Design review of a nanobody against a PemK/MazF family toxin

The target was a type II toxin-antitoxin system toxin of the PemK/MazF family, from the Terrabacteria group. The binder was a 119-residue nanobody, numbered sequentially rather than by an antibody scheme.

Target sequence: MRGDIHRLRAPQGRRGHEQAGERFAVILQSDDLMLSTVLVAPTSRSALPRSFRPTISIGGERTQVLVEQTSAVAPERLGSLVGHVSREELDGIDGALRLALQLD

Starting nanobody: QVQLVESGGGLVQPGGSLRLSCAASGFTFSKADFYWVRQAPGKGPEWLSHMNGKTGTTKYTDSVKGRFTISRDNAKNTLYLQMNSLKPDDTAVYYCVAGPDYRSYNRYWGQGTQVTVSS

Here is the predicted structure of the unmutated complex.
Amino acid sequence: MRGDIHRLRAPQGRRGHEQAGERFAVILQSDDLMLSTVLVAPTSRSALPRSFRPTISIGGERTQVLVEQTSAVAPERLGSLVGHVSREELDGIDGALRLALQLD
Amino acid sequence: QVQLVESGGGLVQPGGSLRLSCAASGFTFSKADFYWVRQAPGKGPEWLSHMNGKTGTTKYTDSVKGRFTISRDNAKNTLYLQMNSLKPDDTAVYYCVAGPDYRSYNRYWGQGTQVTVSS
Repeated sequence: MRGDIHRLRAPQGRRGHEQAGERFAVILQSDDLMLSTVLVAPTSRSALPRSFRPTISIGGERTQVLVEQTSAVAPERLGSLVGHVSREELDGIDGALRLALQLD
Repeated sequence: QVQLVESGGGLVQPGGSLRLSCAASGFTFSKADFYWVRQAPGKGPEWLSHMNGKTGTTKYTDSVKGRFTISRDNAKNTLYLQMNSLKPDDTAVYYCVAGPDYRSYNRYWGQGTQVTVSS
């Protein structure tokens, strides 16, 4: 469901060794879209702050949603449910998407 | 008016089972998204499970995967959480949460039901 937060499985191979922290993704795809992939934005605690990177809370820790890295992922890359964004957080993500994509 | 009423909580021994129910009214049950959320004393809310309203697809948090099962009965407008192999760490107030209209992003919470797992 749009706004759900999942663990994001690392790509296969040794790339997981380069990325020691937990990875999460926020589902952005409209629930009306029945696709074989899922549109998500990844999160990062280490990314530089930007006006198009809204902050959310996961497990009490602040993290940024990287809306400019929105991508389609196979459903198998979505791991366990870890949370759901608040209305205020989702509004921030929507505003960031509009900014990043030059939508009015 | 949206109403969600949880029931089925209580005291249970470790290793036991409980089935929680959430009776829902005031919206189209079969199209809503549902969650189970628990809150232990002094802790923040833990989102345990999600059921997608359109597809019926379910997801679980790691701490309950394999032990808890979310389900629904559209004819009775009732959501369920089957909890097996209960542990003392499962002690919490359990809430059902509904998103009846995903476009409005409104989320409605029940009043909760207490589950206590103690020997």

The site included the target's N-terminal Met1 and Asp4, a loop carrying Asp31 and Asp32, and a stretch running from Leu78 through His84 into a helix at Arg87. The nanobody met it with all three CDRs and part of its framework. Every structure and outcome described here came from calculation, not experiment. Each mutant was compared with the parent, meaning the best design up to that point.

Mutant 1. Tyr35Asn was predicted to be harmful. In the parent, this CDR1 tyrosine lay against the target's Met1 and Asp4 and hydrogen-bonded to Asp4. The mutant could not be placed reliably on the target. Asparagine can also form hydrogen bonds, but it probably lacked the reach and the ring needed to do both jobs.

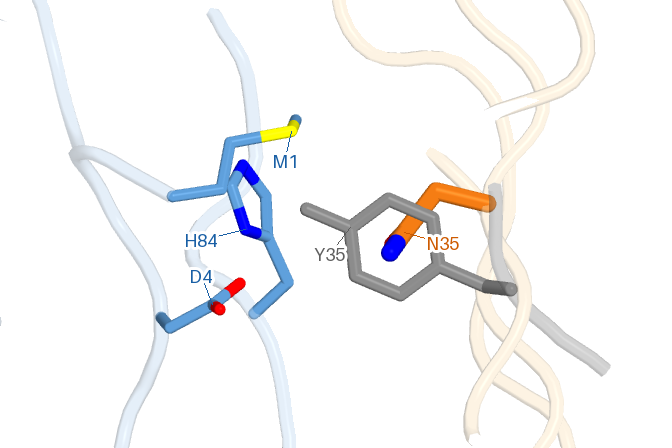
Tyr35Asn near target Met1, Asp4 and His84, with the old side chain gray, the new one orange and target residues blue. Each close-up shows one of several predicted models, with close polar atoms joined by dashes; the discussion ignores those that don't recur across predictions.

Mutant 2. With His50Trp + Tyr102Arg + Tyr105Leu, the modelled interface deteriorated. His50 in CDR2 had touched the target's Met1 and bonded to Asp4. In CDR3, Tyr102 had covered target Asp31 and Asp32, and Tyr105 had lain along target His84 to Arg87 and Leu90. No dependable pose emerged, and the damage could not be assigned to any one change.

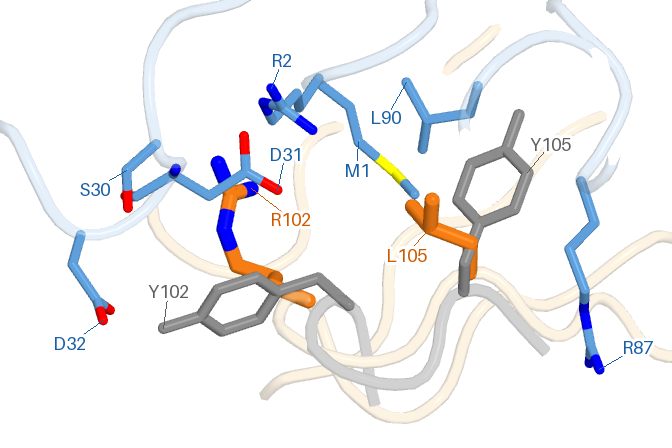
Tyr105Leu and Tyr102Arg, with target Met1, Asp31, Asp32, Arg87 and Leu90.

Mutant 3. Asn106Trp was predicted to be harmful. The CDR3 asparagine had hydrogen-bonded to the target's Arg87. Tryptophan is far bulkier and has no oxygen to accept that bond, which may be why the mutant's placement became uncertain.

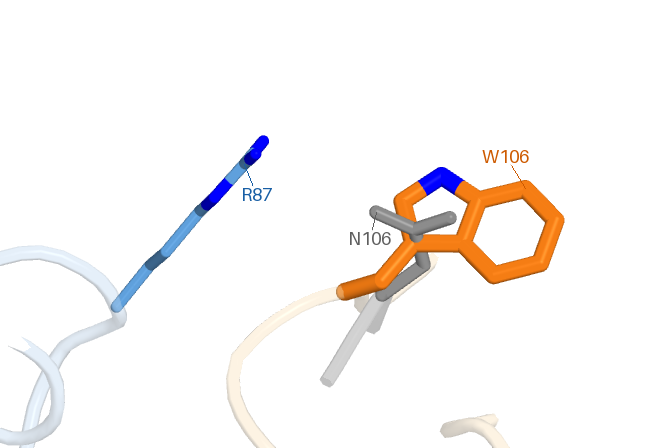
Asn106Trp beside target Arg87.

Mutant 4. Lys59Ile made the modelled interface deteriorate. This CDR2 lysine had rested on the target's His6 and bonded to the backbone of Leu78. The mutant had no convincing pose. A branched, nonpolar side chain may have suited these polar surroundings poorly.

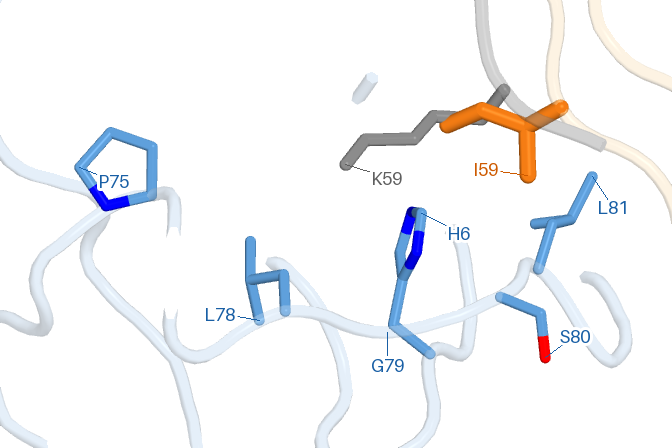
Lys59Ile with target His6, Leu78 and Leu81.

Mutant 5. Lys59His was predicted to be helpful, and it became the parent. Histidine kept the contact with the target's His6 but gave up the bond to Leu78, so that bond was evidently dispensable. A polar ring may have sat comfortably against His6, although no new contact accounted for the gain.

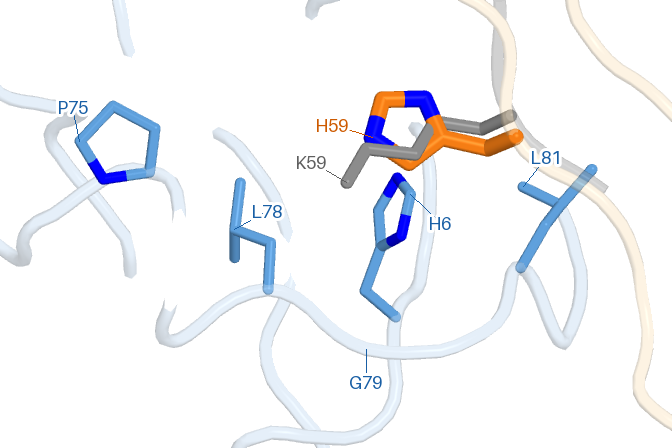
Lys59His with target His6, Leu78 and Leu81.

Mutant 6. His59Lys + Gly99Ile + Asp101Ser improved the modelled interface, and all three changes were carried forward. Lys59 recovered its bond to the target's Leu78. In CDR3, Gly99 had only grazed target Met1, whereas isoleucine packed against it, a natural pairing of nonpolar side chains. Position 101 made no lasting contact either way.

The rest of the loop rearranged. Tyr102 and Tyr105 reached target Met1, and Tyr105 also met Arg2, while Tyr102 and Arg103 lost their bonds to target Asp32 and Tyr105 lost its bond to His84. Since Lys59 merely restored the starting residue, the advance over the start lay with the two CDR3 changes, which were not tested separately.

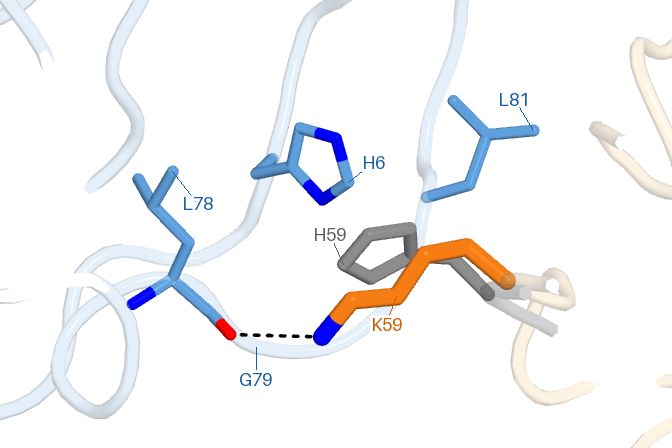
His59Lys with target His6, Leu78 and Leu81.

Mutant 7. Ser104Thr was predicted to be very harmful. This CDR3 serine had no persistent contact with the target, so contacts did not explain why the mutant lacked a reliable pose. The added branch may have disturbed the loop's shape.

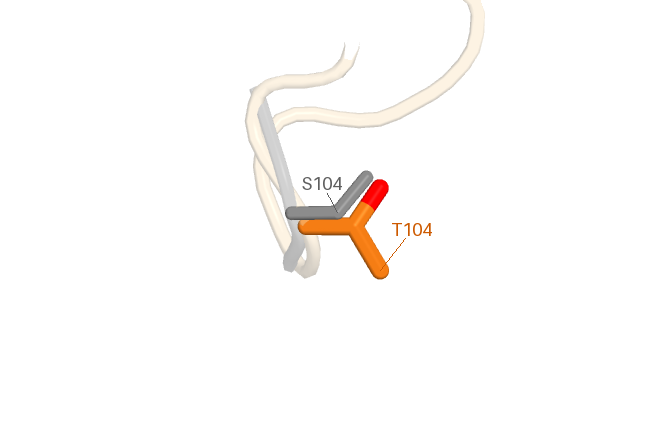
Ser104Thr, with no target residue close enough to be drawn.

Mutant 8. The modelled interface deteriorated sharply with Lys54Tyr. The CDR2 lysine had only brushed the target's Asp31 and Asp32, yet its replacement left the complex poorly defined. A larger side chain may have crowded this acidic loop, which the nanobody's CDR3 also used.

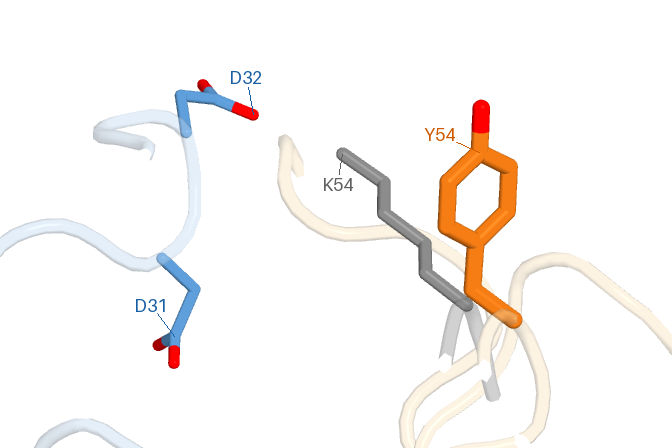
Lys54Tyr near target Asp31 and Asp32.

Mutant 9. Lys59Ile + Tyr105Arg + Arg107Ala was predicted to be strongly harmful. In the parent, Lys59 contacted target His6 and Leu78, Tyr105 lay on Met1 and Arg2 and bonded to Asp31, and Arg107 in CDR3 both packed against and bonded to His84. No trustworthy pose remained. Lys59Ile had already fared badly alone, and alanine could hardly reach His84, but this mutant did not isolate any of the three.

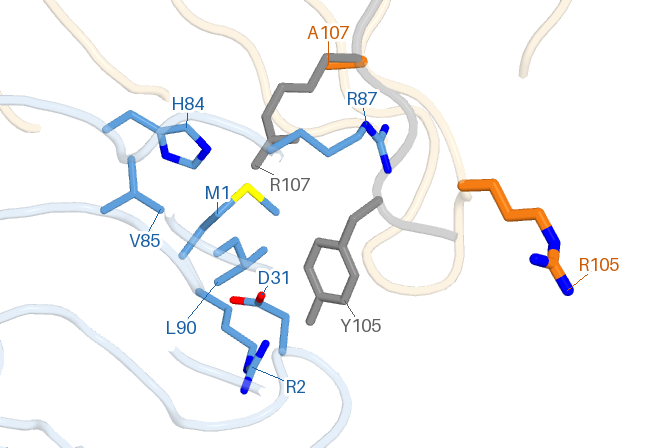
Tyr105Arg and Arg107Ala, with target Met1, Arg2, Asp31, His84 and Arg87.

Mutant 10. Tyr102Ile caused a large deterioration in the modelled interface. The tyrosine had spanned the target's Met1, Asp31 and Asp32, and without it the nanobody's position was uncertain. Isoleucine probably offered too little flat surface, and it had no polar tip to suit the aspartates.

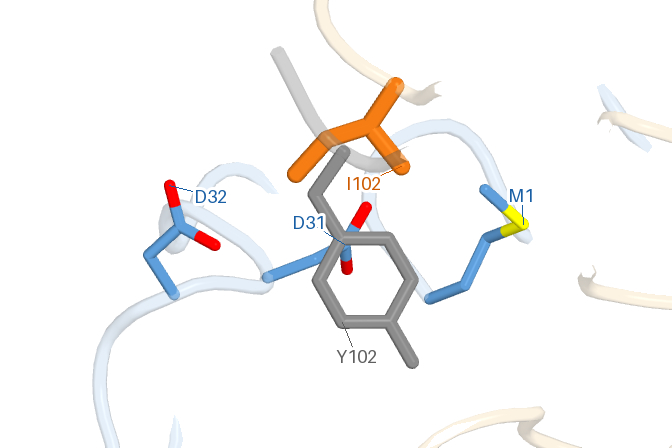
Tyr102Ile with target Met1, Asp31 and Asp32.

Mutant 11. Ile99Phe + Tyr105Phe + Arg107Trp was predicted to do considerable harm. It put a larger ring where Ile99 had met the target's Met1, removed the Tyr105 hydroxyl near Asp31, and replaced the arginine bonded to His84. Crowding or lost polar contacts could have contributed, but with three changes and no credible pose, the cause stayed open.

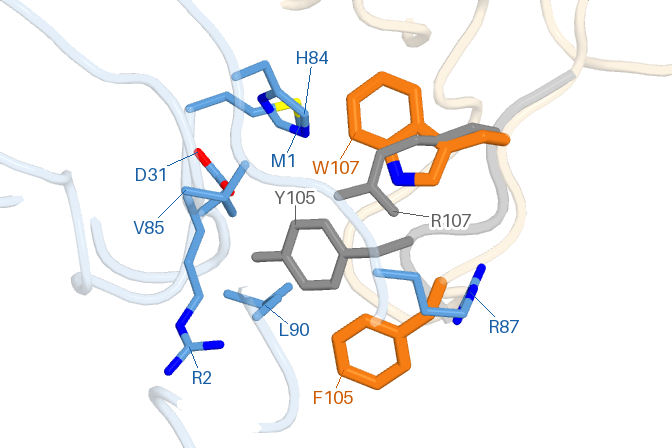
Tyr105Phe and Arg107Trp, with target Met1, Asp31, His84 and Arg87.

Mutant 12. Arg107Tyr was predicted to be harmful. Tyrosine preserved both the packing and the hydrogen bond with the target's His84, and it removed a positive charge close to target Arg87. Arg103 also regained its salt bridge to target Asp32. However, Tyr105 lost its packing on target Met1 and Asp31 and its bond to the Asp31 backbone. The cost therefore seemed to arise elsewhere in the loop.

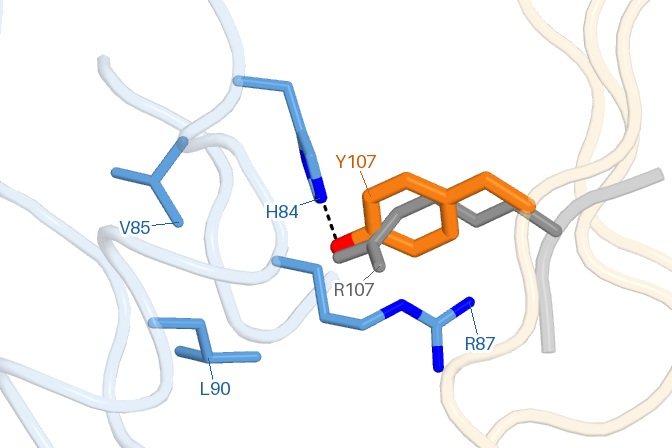
Arg107Tyr with target His84, Arg87 and Leu90.

Mutant 13. The modelled interface deteriorated with Tyr102Pro. Proline still touched the target's Asp31 but no longer reached Met1 or Asp32. Tyr105 lost Met1 and both bonds to Asp31, and neither its new contact with target Leu90 nor a bond from His50 to target Asp4 made up the difference. As with isoleucine, a smaller nonpolar residue appeared unable to replace the tyrosine.

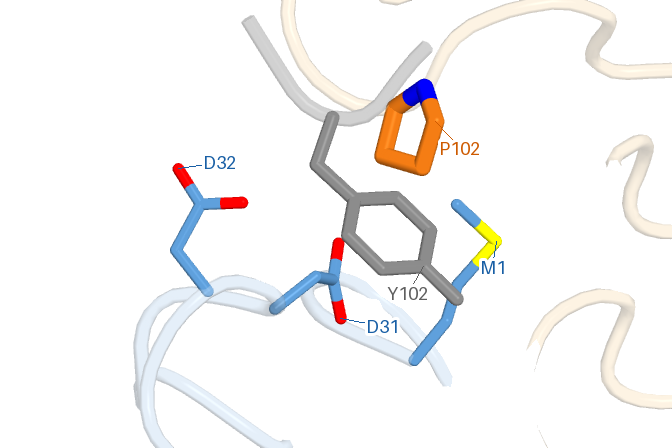
Tyr102Pro with target Met1, Asp31 and Asp32.

Mutant 14. Tyr35Trp was predicted to be severely harmful. It replaced the tyrosine that lay on the target's Met1 and bonded to Asp4, and no secure pose was found. Taken with the asparagine result, this suggested that the position needed tyrosine's particular size and hydroxyl placement.

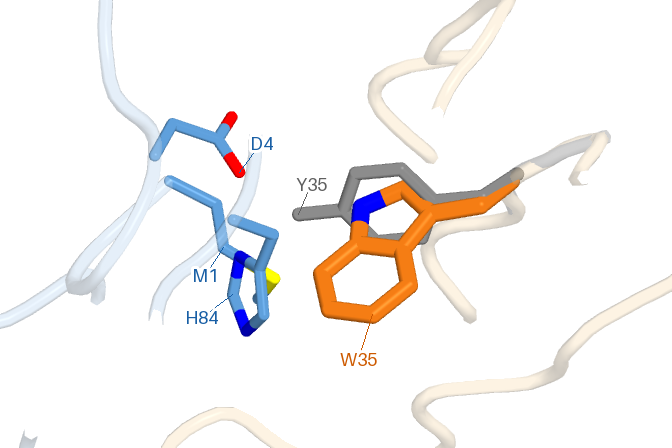
Tyr35Trp with target Met1, Asp4 and His84.

Mutant 15. Under Tyr35Asp + Lys59Leu + Tyr102Val, the modelled interface deteriorated greatly. The old side chains had contacted target Met1 and Asp4, His6 and Leu78, and Asp31 and Asp32, respectively. The mutant could not be positioned with any certainty. Asp35 might have repelled target Asp4, but all three positions had already proved sensitive, so none could be singled out.

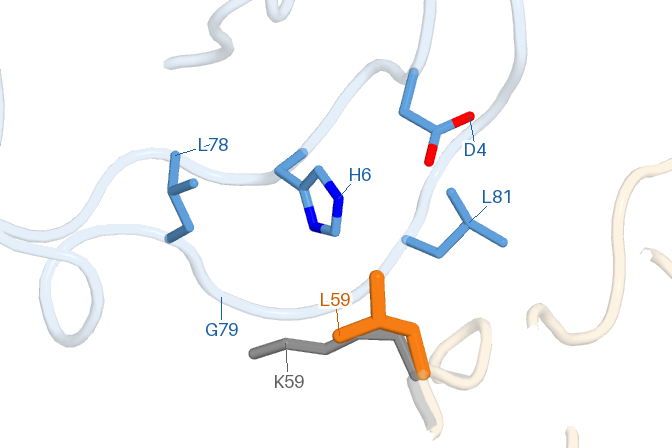
Lys59Leu with target Asp4, His6, Leu78 and Leu81.

Mutant 16. Lys54Arg was predicted to be very harmful, despite keeping the charge. Where lysine had made only glancing contact, arginine bonded to the backbone of the target's Asp31 and packed against Met34. Tyr105 meanwhile lost its own backbone bond and packing at Asp31 and picked up target Leu90. The larger residue may have competed with CDR3 for the acidic loop, as tyrosine might also have done.

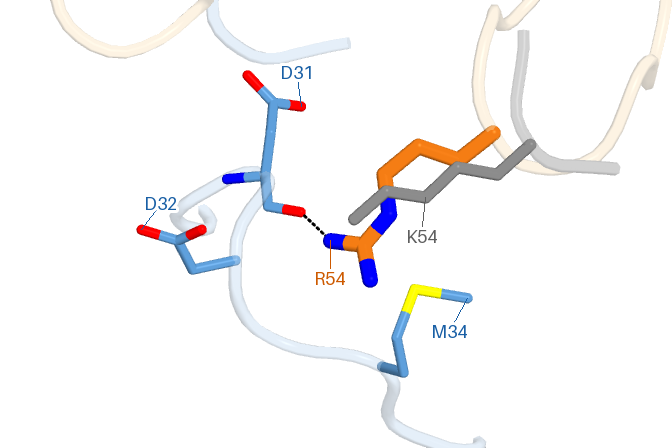
Lys54Arg with target Asp31, Asp32 and Met34.

Mutant 17. Tyr105Arg was predicted to be helpful and was kept. Tyrosine had lain on the target's Met1, Arg2 and Asp31. Arginine instead ran along Arg87 and Leu90 of the helix and formed salt bridges with Asp91 and Asp94. Its long chain and charged tip suited that surface, apparently outweighing the nearby positive charge of target Arg2.

Elsewhere, Ile99 gained target His84, and Tyr102 and Arg103 bonded to Asp32 again. Tyr102 left Met1, and framework Tyr60 lost its backbone bond to target Leu81. The same change had been present in mutant 9, which suggested that its companions there had masked its benefit.

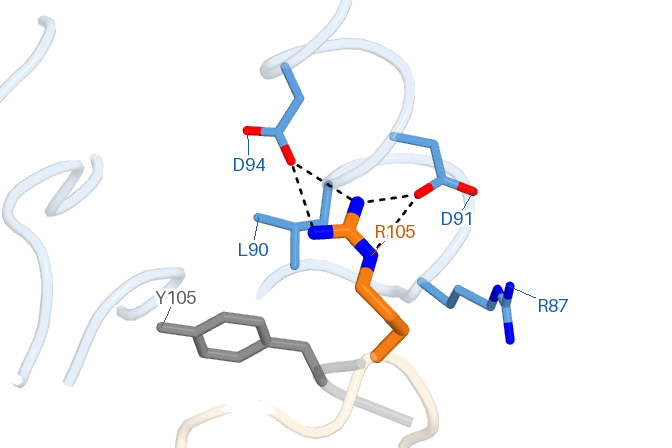
Tyr105Arg with target Arg87, Leu90, Asp91 and Asp94.

Mutant 17 was the best design overall. It differed from the start by Gly99Ile + Asp101Ser + Tyr105Arg, and its modelled interface was confidently defined and greatly improved.

Final nanobody: QVQLVESGGGLVQPGGSLRLSCAASGFTFSKADFYWVRQAPGKGPEWLSHMNGKTGTTKYTDSVKGRFTISRDNAKNTLYLQMNSLKPDDTAVYYCVAIPSYRSRNRYWGQGTQVTVSS

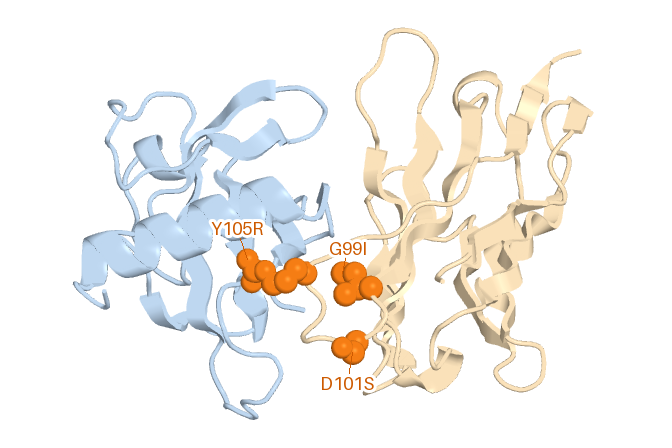
The final complex, with the target pale blue, the nanobody pale orange and the side chains that differ from the start as orange spheres.

For this target, the predictions favored close packing around Met1 and His84, flanked by polar and charged contacts. On the nanobody, that meant tyrosine at 35, bonded to target Asp4 and His84, with Ile99 covering Met1 and His84, although Ile99 was only introduced alongside other changes. The target's Asp31 and Asp32 were served by Tyr102 and Arg103, and its helical Asp91 and Asp94 by a long, positive side chain at 105. Asn106 bonded to target Arg87 and Arg107 to His84. Framework Trp47, Thr61, Asp62 and Lys65 contacted target Arg7 and the stretch from Ser80 to His84, but were never varied.

The predictions argued against replacing Tyr35, putting smaller nonpolar residues at 102, enlarging positions 54, 104 or 106, or trading Arg107 for tyrosine. At 59 they favored lysine or histidine over isoleucine. Above all, a change was best judged by its modelled effect on the whole of CDR3, because a contact kept or gained at one position could come with the loss of several nearby.